A leucine on a loop of the target, a MORN repeat protein from Schleiferia thermophila, touches three parts of the starting nanobody at once: CDR1, CDR3 and the framework. Beside this loop, the target's strands present a largely nonpolar surface bordered by charged residues. All structures and binding effects described here are computed rather than measured.

Target sequence: MWVTKNAYRPKHPKFSIPKEPFKANELINNHLLYVSTKKFVNYDGSVVIGYMGFYSDGRMIIDNTWEKEMSQTLNERNSFNTASSIGYYTTNGNTIKMEYFLPGDGGRYETREGIIKKDTIILIEKIPQPLRKEIRSDTLVKSSYPLQDN

Starting nanobody: QVQLVESGGGLVQAGGSLRLSCAASGRPFLILYMGWFRQAPGKERESVAAISGDGSDTHYADSVKGRFTISRDNSKNTVYLQMNSLKPEDTAVYYCAAEVPSVSSPFDTDVYWGQGTQVTVSS

Predicted complex (target, then binder):
Amino acid sequence: MWVTKNAYRPKHPKFSIPKEPFKANELINNHLLYVSTKKFVNYDGSVVIGYMGFYSDGRMIIDNTWEKEMSQTLNERNSFNTASSIGYYTTNGNTIKMEYFLPGDGGRYETREGIIKKDTIILIEKIPQPLRKEIRSDTLVKSSYPLQDN
Amino acid sequence: QVQLVESGGGLVQAGGSLRLSCAASGRPFLILYMGWFRQAPGKERESVAAISGDGSDTHYADSVKGRFTISRDNSKNTVYLQMNSLKPEDTAVYYCAAEVPSVSSPFDTDVYWGQGTQVTVSS
């Protein structure tokens, strides 16, 4: 994975999640980043970790970091204005739906669903990738790193 | 952004062997899986073999187990498919594919496809 320092925003946003008044969900911490337990390890030993943040108004961030730089990155790229990618989310009970913009190959919108369990969010892969036989799940764990207001 | 180039296809008699190669370029650092699919005329594309980026996980379609071997050059983003004991039913266009993490999101992946190489096995 190539970790970039750029913040990517769609020029003409096409998010489908409504901008209706957002109902806060007490199951999600709106002040701390959630960090992936899954790591990507390259042949050269470099390691990438993903993270997300969720605002009380329905905005979200998604980004990644080299493991060796995690403390620096999560303290610098921890806001809606500084994170690599952004999106919006909704919840229904313990389920979460996310929509975020990914910049690669001209950019695209991606959706994700998950289950909120106490201090974790379990991300659900709905369709197995064609090169794998098994559906993967990813687990995010609430961290001590702050989610920063704009 | 990732390009895949296949080579090594051709015409071979039943019982013969071929070695396919697939080289990836563009973003070669982070390839999670590479593998081979095939499509015969009038049939759906099917998985043949795949190998993880570090080589630790491999899998094969039942129809090719024991006859085909997937391998990877650790110094390059290149995979090989050694096809032995070829049968007429192995006749197909063989496509290389690579699963690559998305930019900004390790939770998402993209799959890139090659243009395909024809393998024809005559009786």

Numbering is sequential along each chain, not by an antibody scheme. Each design modifies the baseline, the best design so far, and is compared with it.

## Design 1: CDR3

For the Ala97→Leu/Glu99→Trp/Asp108→Met variant, predicted binding strength shrinks sharply. In the baseline, Ala97 touches the loop leucine, target Leu131, while Glu99 forms a salt bridge with target Arg132 and Asp108 hydrogen-bonds to target Tyr100. The variant cannot be placed reliably, so lost polar bonds and crowding are only possible causes.

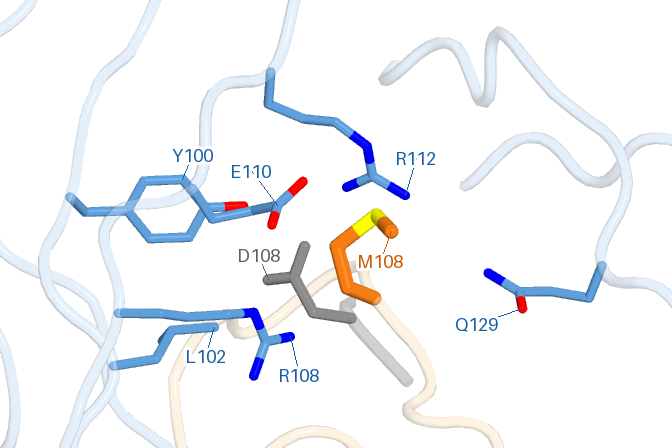
Asp108→Met overlaid on the baseline pose, with the old side chain gray, the new one orange, and target residues including Tyr100 and Leu102 blue. Each close-up shows one of several predicted models, with close polar atoms joined by dashes; some don't hold up in repeat predictions, and the text doesn't count them.

## Design 2: All three CDRs

In our computational screen, Tyr33→Gln/Asp54→Trp/Asp108→Tyr is predicted to weaken binding greatly. Originally, Tyr33 lies against target Leu131 and Arg132, Asp54 grazes target Tyr43, and Asp108 bonds to target Tyr100. One ring is removed and two are added, but no dependable model emerges to show which matters.

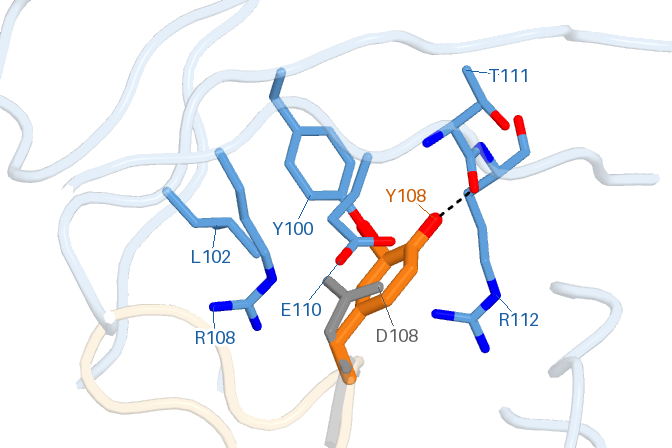
Asp108→Tyr near target Tyr100, Leu102 and Glu110.

## Design 3: Position 102

The modelled interface after Ser102→Pro is plausibly more stable. Serine's hydrogen bond to target Arg108 gives way to packing against target Leu102. Proline suits this nonpolar neighbor and may also stiffen CDR3. Binder residues 103 and 104 lose contacts, but Phe29 gains them with target Asn42, Val48 and Asn64. This design becomes the baseline.

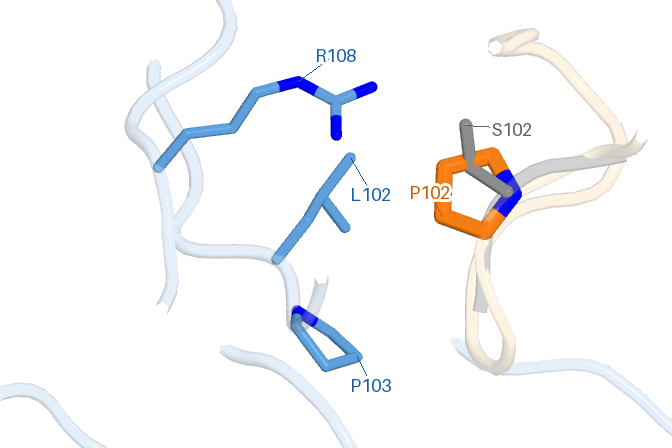
Ser102→Pro beside target Leu102, Pro103 and Arg108.

## Design 4: CDR1 and CDR3

For the Phe29→Ile/Leu32→Gln/Phe107→Trp variant, computed binding strength falls. Residue 29 leaves target Asn42, Val48, Asn64 and Trp66 for Trp2, and polar Gln32 scarcely reaches target Phe40, where leucine packed. Trp107 occupies much the same site as phenylalanine, gaining a hydrogen bond to target Asp138 but losing one to Arg136. Poorer CDR1 packing may contribute, though no substitution is isolated.

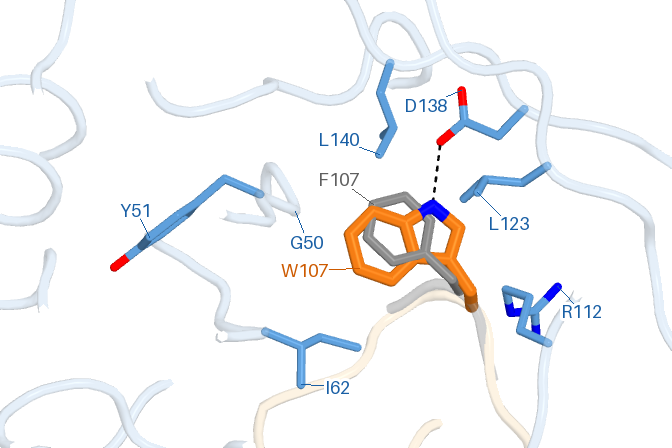
Phe107→Trp among target Ile62, Leu123, Asp138 and Leu140.

## Design 5: Position 28

Pro28→Thr is predicted to leave binding essentially unchanged. Proline has no persistent target contact, and threonine only brushes target Asn42, which suggests a peripheral position. Binder Phe29 loses its contact with target Asn64 at no evident cost. The baseline stands.

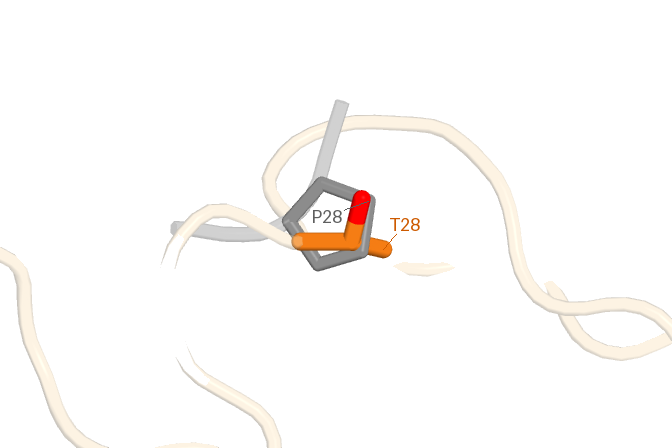
Pro28→Thr, with no target residue near enough to draw.

## Design 6: Positions 28, 29 and 103

After Pro28→Thr/Phe29→Tyr/Val103→Pro, the modelled interface is plausibly more stable. Tyr29 keeps the backbone hydrogen bond to target Asn42 but shifts its packing from target Val48, Asn64 and Trp66 to Trp2. Binder residue 103 trades a backbone bond to target Asn64 for contact with target Trp2 and Pro103.

Two binder rings now meet the same tryptophan. Since Thr28 alone made little difference, the gain probably involves position 29, 103 or both. All three substitutions enter the baseline.

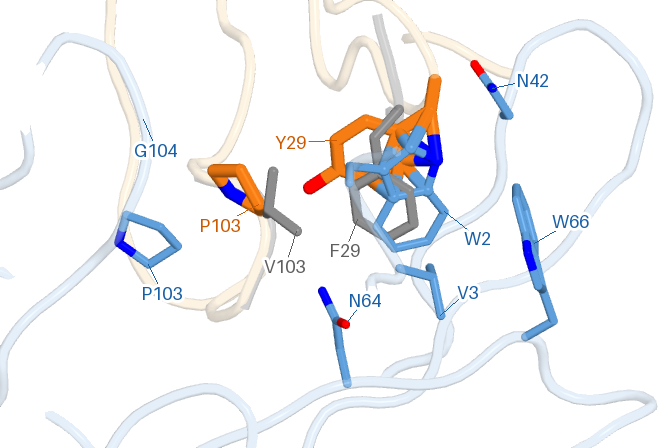
Phe29→Tyr/Val103→Pro around target Trp2, Asn42 and Pro103.

## Design 7: Position 53

For the Gly53→Arg variant, expected binding strength drops steeply. Glycine makes a backbone-to-backbone hydrogen bond with target Tyr43, whereas arginine merely rests against that residue. Binder Tyr29 and Leu30 also lose contacts with target Asn42. A long side chain probably prevents the backbones from approaching closely.

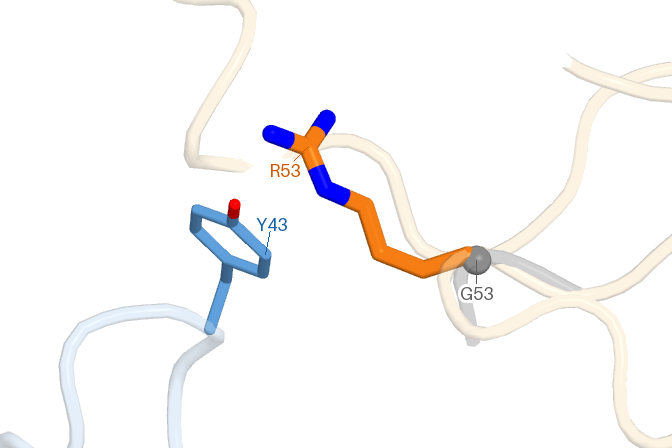
Gly53→Arg at target Tyr43, with the old binder overlaid on the new pose.

## Design 8: Positions 29, 30 and 103

In our screen, Tyr29→Thr/Leu30→Lys/Pro103→Val is predicted to weaken binding greatly. Both ring contacts with target Trp2 disappear, although Val103 recovers its backbone bond to target Asn64. Leu30 touches target Phe40, Asn42 and Val48, but lysine retains only Asn42. A charged side chain seems ill suited to this nonpolar patch, though its share of the loss is unknown.

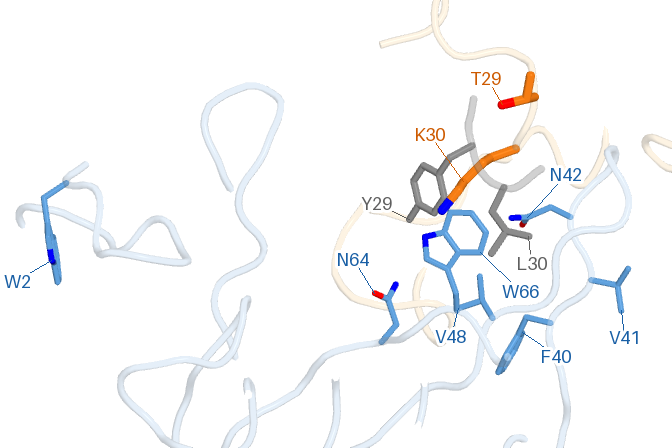
Tyr29→Thr/Leu30→Lys near target Trp2, Phe40, Asn42 and Val48.

## Design 9: Position 103

The computed interface after Pro103→Ile is plausibly as stable as before. Isoleucine gives up target Trp2, still touches target Pro103, and adds a backbone hydrogen bond to target Asn64. The exchange appears roughly even, and the baseline keeps proline.

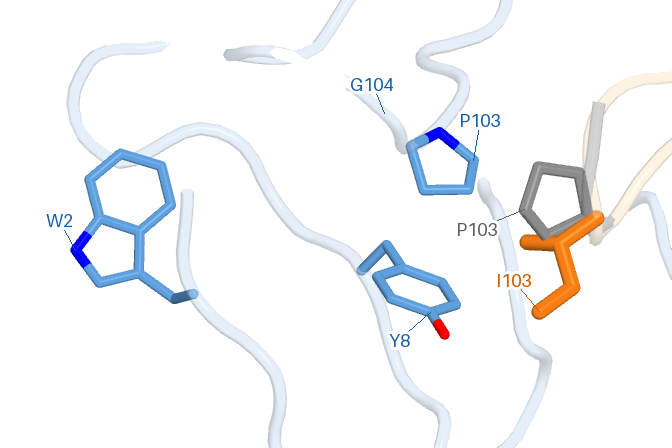
Binder Pro103→Ile near target Trp2, Tyr8 and Pro103.

## Design 10: Positions 29, 31 and 103

For the Tyr29→Trp/Ile31→Met/Pro103→Thr variant, predicted binding strength declines. Residue 29 moves from target Trp2 to Val48 and Asn64, while Met31 preserves the backbone bond to target Asn42. Thr103 bonds through its backbone to target Asn64 but leaves target Trp2 and Pro103. Reduced nonpolar packing there is one possible cause.

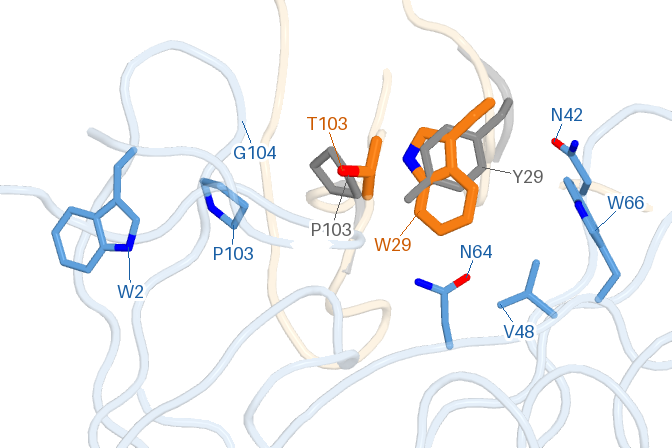
Tyr29→Trp/Pro103→Thr near target Trp2, Val48, Asn64 and Pro103.

## Design 11: Position 30

Leu30→Tyr is predicted to weaken binding. Tyrosine keeps target Phe40 and Asn42 and exchanges Val48 for Trp2, while binder Leu32 loses its hold on target Phe40. The larger ring may disturb a patch that two leucines share comfortably.

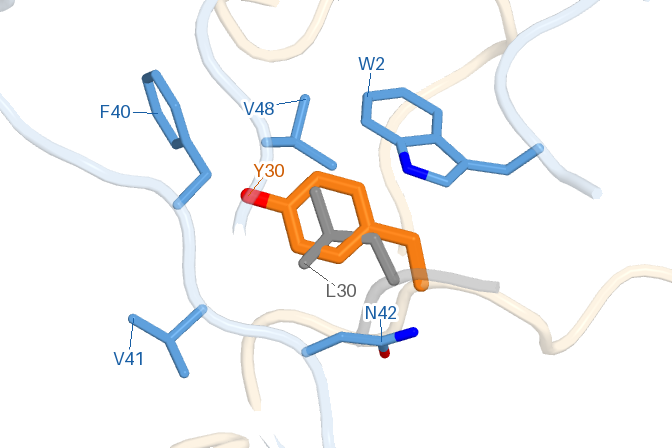
Leu30→Tyr beside target Trp2, Phe40 and Val48.

## Design 12: Position 33

After Tyr33→Gln, the modelled interface is plausibly less stable. Tyrosine spans target Leu131 and Arg132, but glutamine reaches only the leucine, and binder Ala50 and His59 lose their contacts with it. The broad ring probably helps seat this target loop. This substitution may therefore explain part of the loss in Design 2.

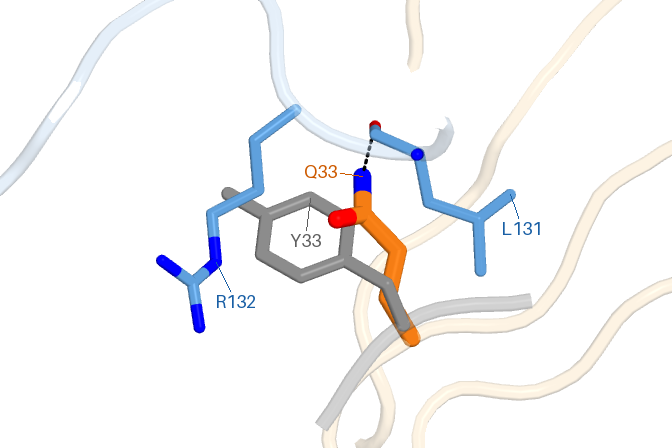
Tyr33→Gln at target Leu131 and Arg132.

## Design 13: Positions 106, 107 and 109

For the Pro106→Arg/Phe107→Ile/Thr109→Ala variant, computed binding strength shrinks drastically. In the baseline, Pro106 and Phe107 cover the target strands, including Phe40, Val48, Gly50, Met52, Leu123 and Leu140, while Thr109 hydrogen-bonds to target Gln129. Adding charge and removing an aromatic ring would be expected to spoil this fit, but the variant yields no trustworthy pose to confirm it.

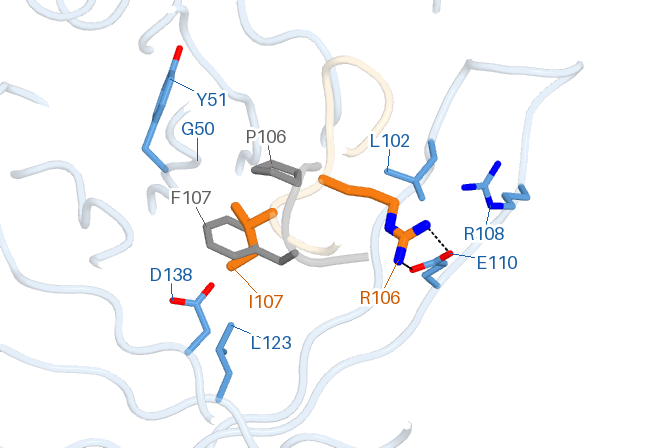
Pro106→Arg/Phe107→Ile with target Gly50, Leu123 and Asp138.

## Design 14: Position 29

In our screen, Tyr29→Trp is predicted to leave binding about the same. Tryptophan keeps the backbone bond to target Asn42 and lies against target Val48 and Asn64 instead of Trp2. Either ring appears acceptable, so the loss in Design 10 likely involves Met31, Thr103 or the combination. Tyrosine stays in the baseline.

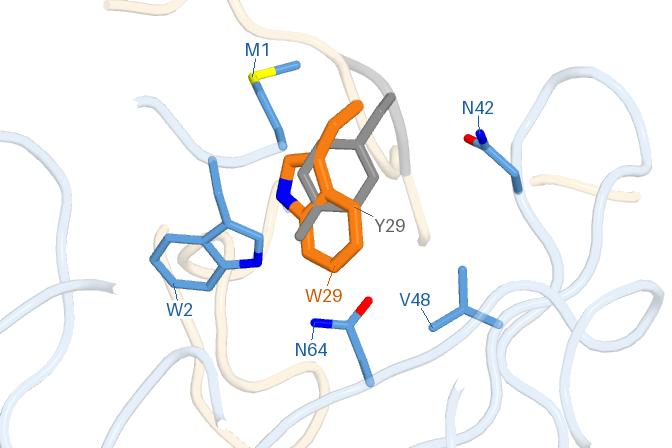
Tyr29→Trp near target Trp2, Asn42, Val48 and Asn64.

## Design 15: Positions 32, 97 and 104

The predicted interface after Leu32→Phe/Ala97→Phe/Ser104→Leu is plausibly far less stable. Residue 32 still meets target Phe40, but Phe97 loses alanine's contact with target Leu131. Leu104 forfeits serine's hydrogen bond to target Ser85 and instead contacts target Thr4, Tyr8, Asn64 and Pro103. All three side chains grow, so crowding is a reasonable inference.

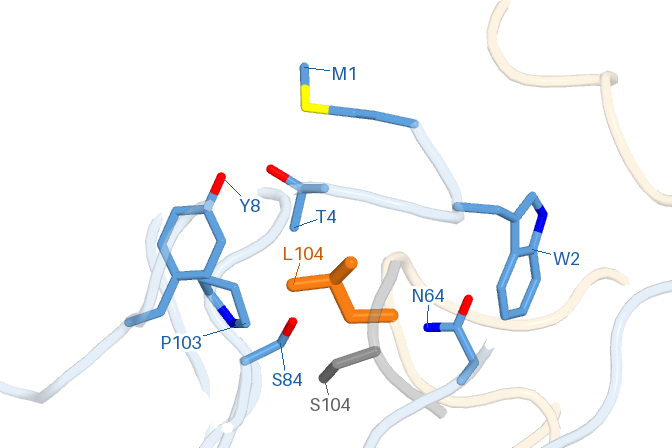
Ser104→Leu among target Thr4, Tyr8, Ser84 and Pro103.

## Design 16: CDR1

For the Thr28→Leu/Leu30→Gln/Tyr33→Asp variant, expected binding strength falls sharply. Leu28 loses threonine's faint contact with target Asn42. Gln30 abandons the target's Phe40 patch for Met1, and Asp33 leaves target Leu131 and Arg132 to bond with Tyr43. Binder residues 29 and 31 also lose their backbone bonds to target Asn42. The new polar contacts apparently cannot replace CDR1's original fit.

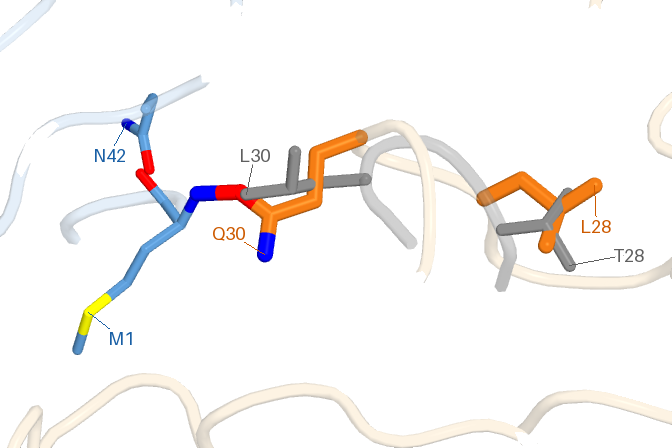
Thr28→Leu/Leu30→Gln near target Met1 and Asn42, with the old binder overlaid on the new pose.

## Design 17: Position 53

Gly53→Val is predicted to weaken binding. Like arginine, valine touches target Tyr43 without glycine's backbone hydrogen bond, though the penalty is smaller. Losing the same bond with two such different side chains suggests that the position needs glycine's small size or backbone freedom.

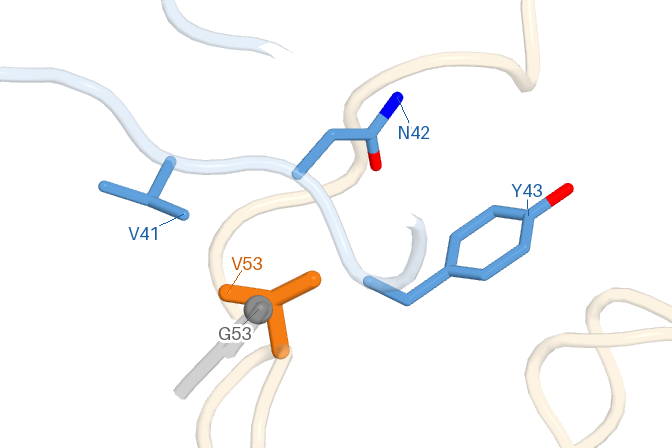
Gly53→Val beside target Val41, Asn42 and Tyr43.

## What the predictions favor

The best overall is Design 6, which carries Pro28→Thr/Phe29→Tyr/Ser102→Pro/Val103→Pro. Its interface is modelled with confidence, and it is predicted to bind far better than the starting nanobody.

Final sequence: QVQLVESGGGLVQAGGSLRLSCAASGRTYLILYMGWFRQAPGKERESVAAISGDGSDTHYADSVKGRFTISRDNSKNTVYLQMNSLKPEDTAVYYCAAEVPPPSSPFDTDVYWGQGTQVTVSS

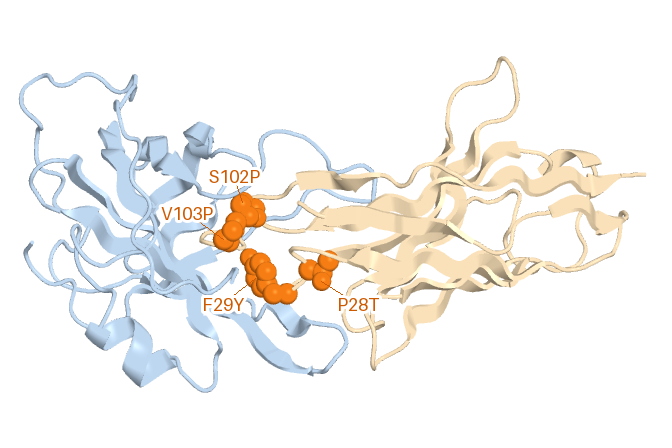
The final complex, with the target pale blue, the binder pale orange and the substituted side chains as orange spheres.

In CDR3, the predictions favor proline at 102 against target Leu102, and proline or isoleucine at 103 against target Pro103. They also support keeping Pro106 and Phe107 on the nonpolar strands, small residues at 97 and 104, and the acids Glu99 and Asp108 beside target arginines, although these positions change only in combination.

In CDR1, the models favor tyrosine or tryptophan at 29, leucines at 30 and 32 over target Phe40, and tyrosine at 33 against target Leu131 and Arg132. Position 28 accepts proline or threonine. In CDR2, glycine at 53 preserves the backbone bond to target Tyr43. The predictions argue against putting polar or charged groups on the nonpolar patches, and against adding bulk where small residues already fit closely.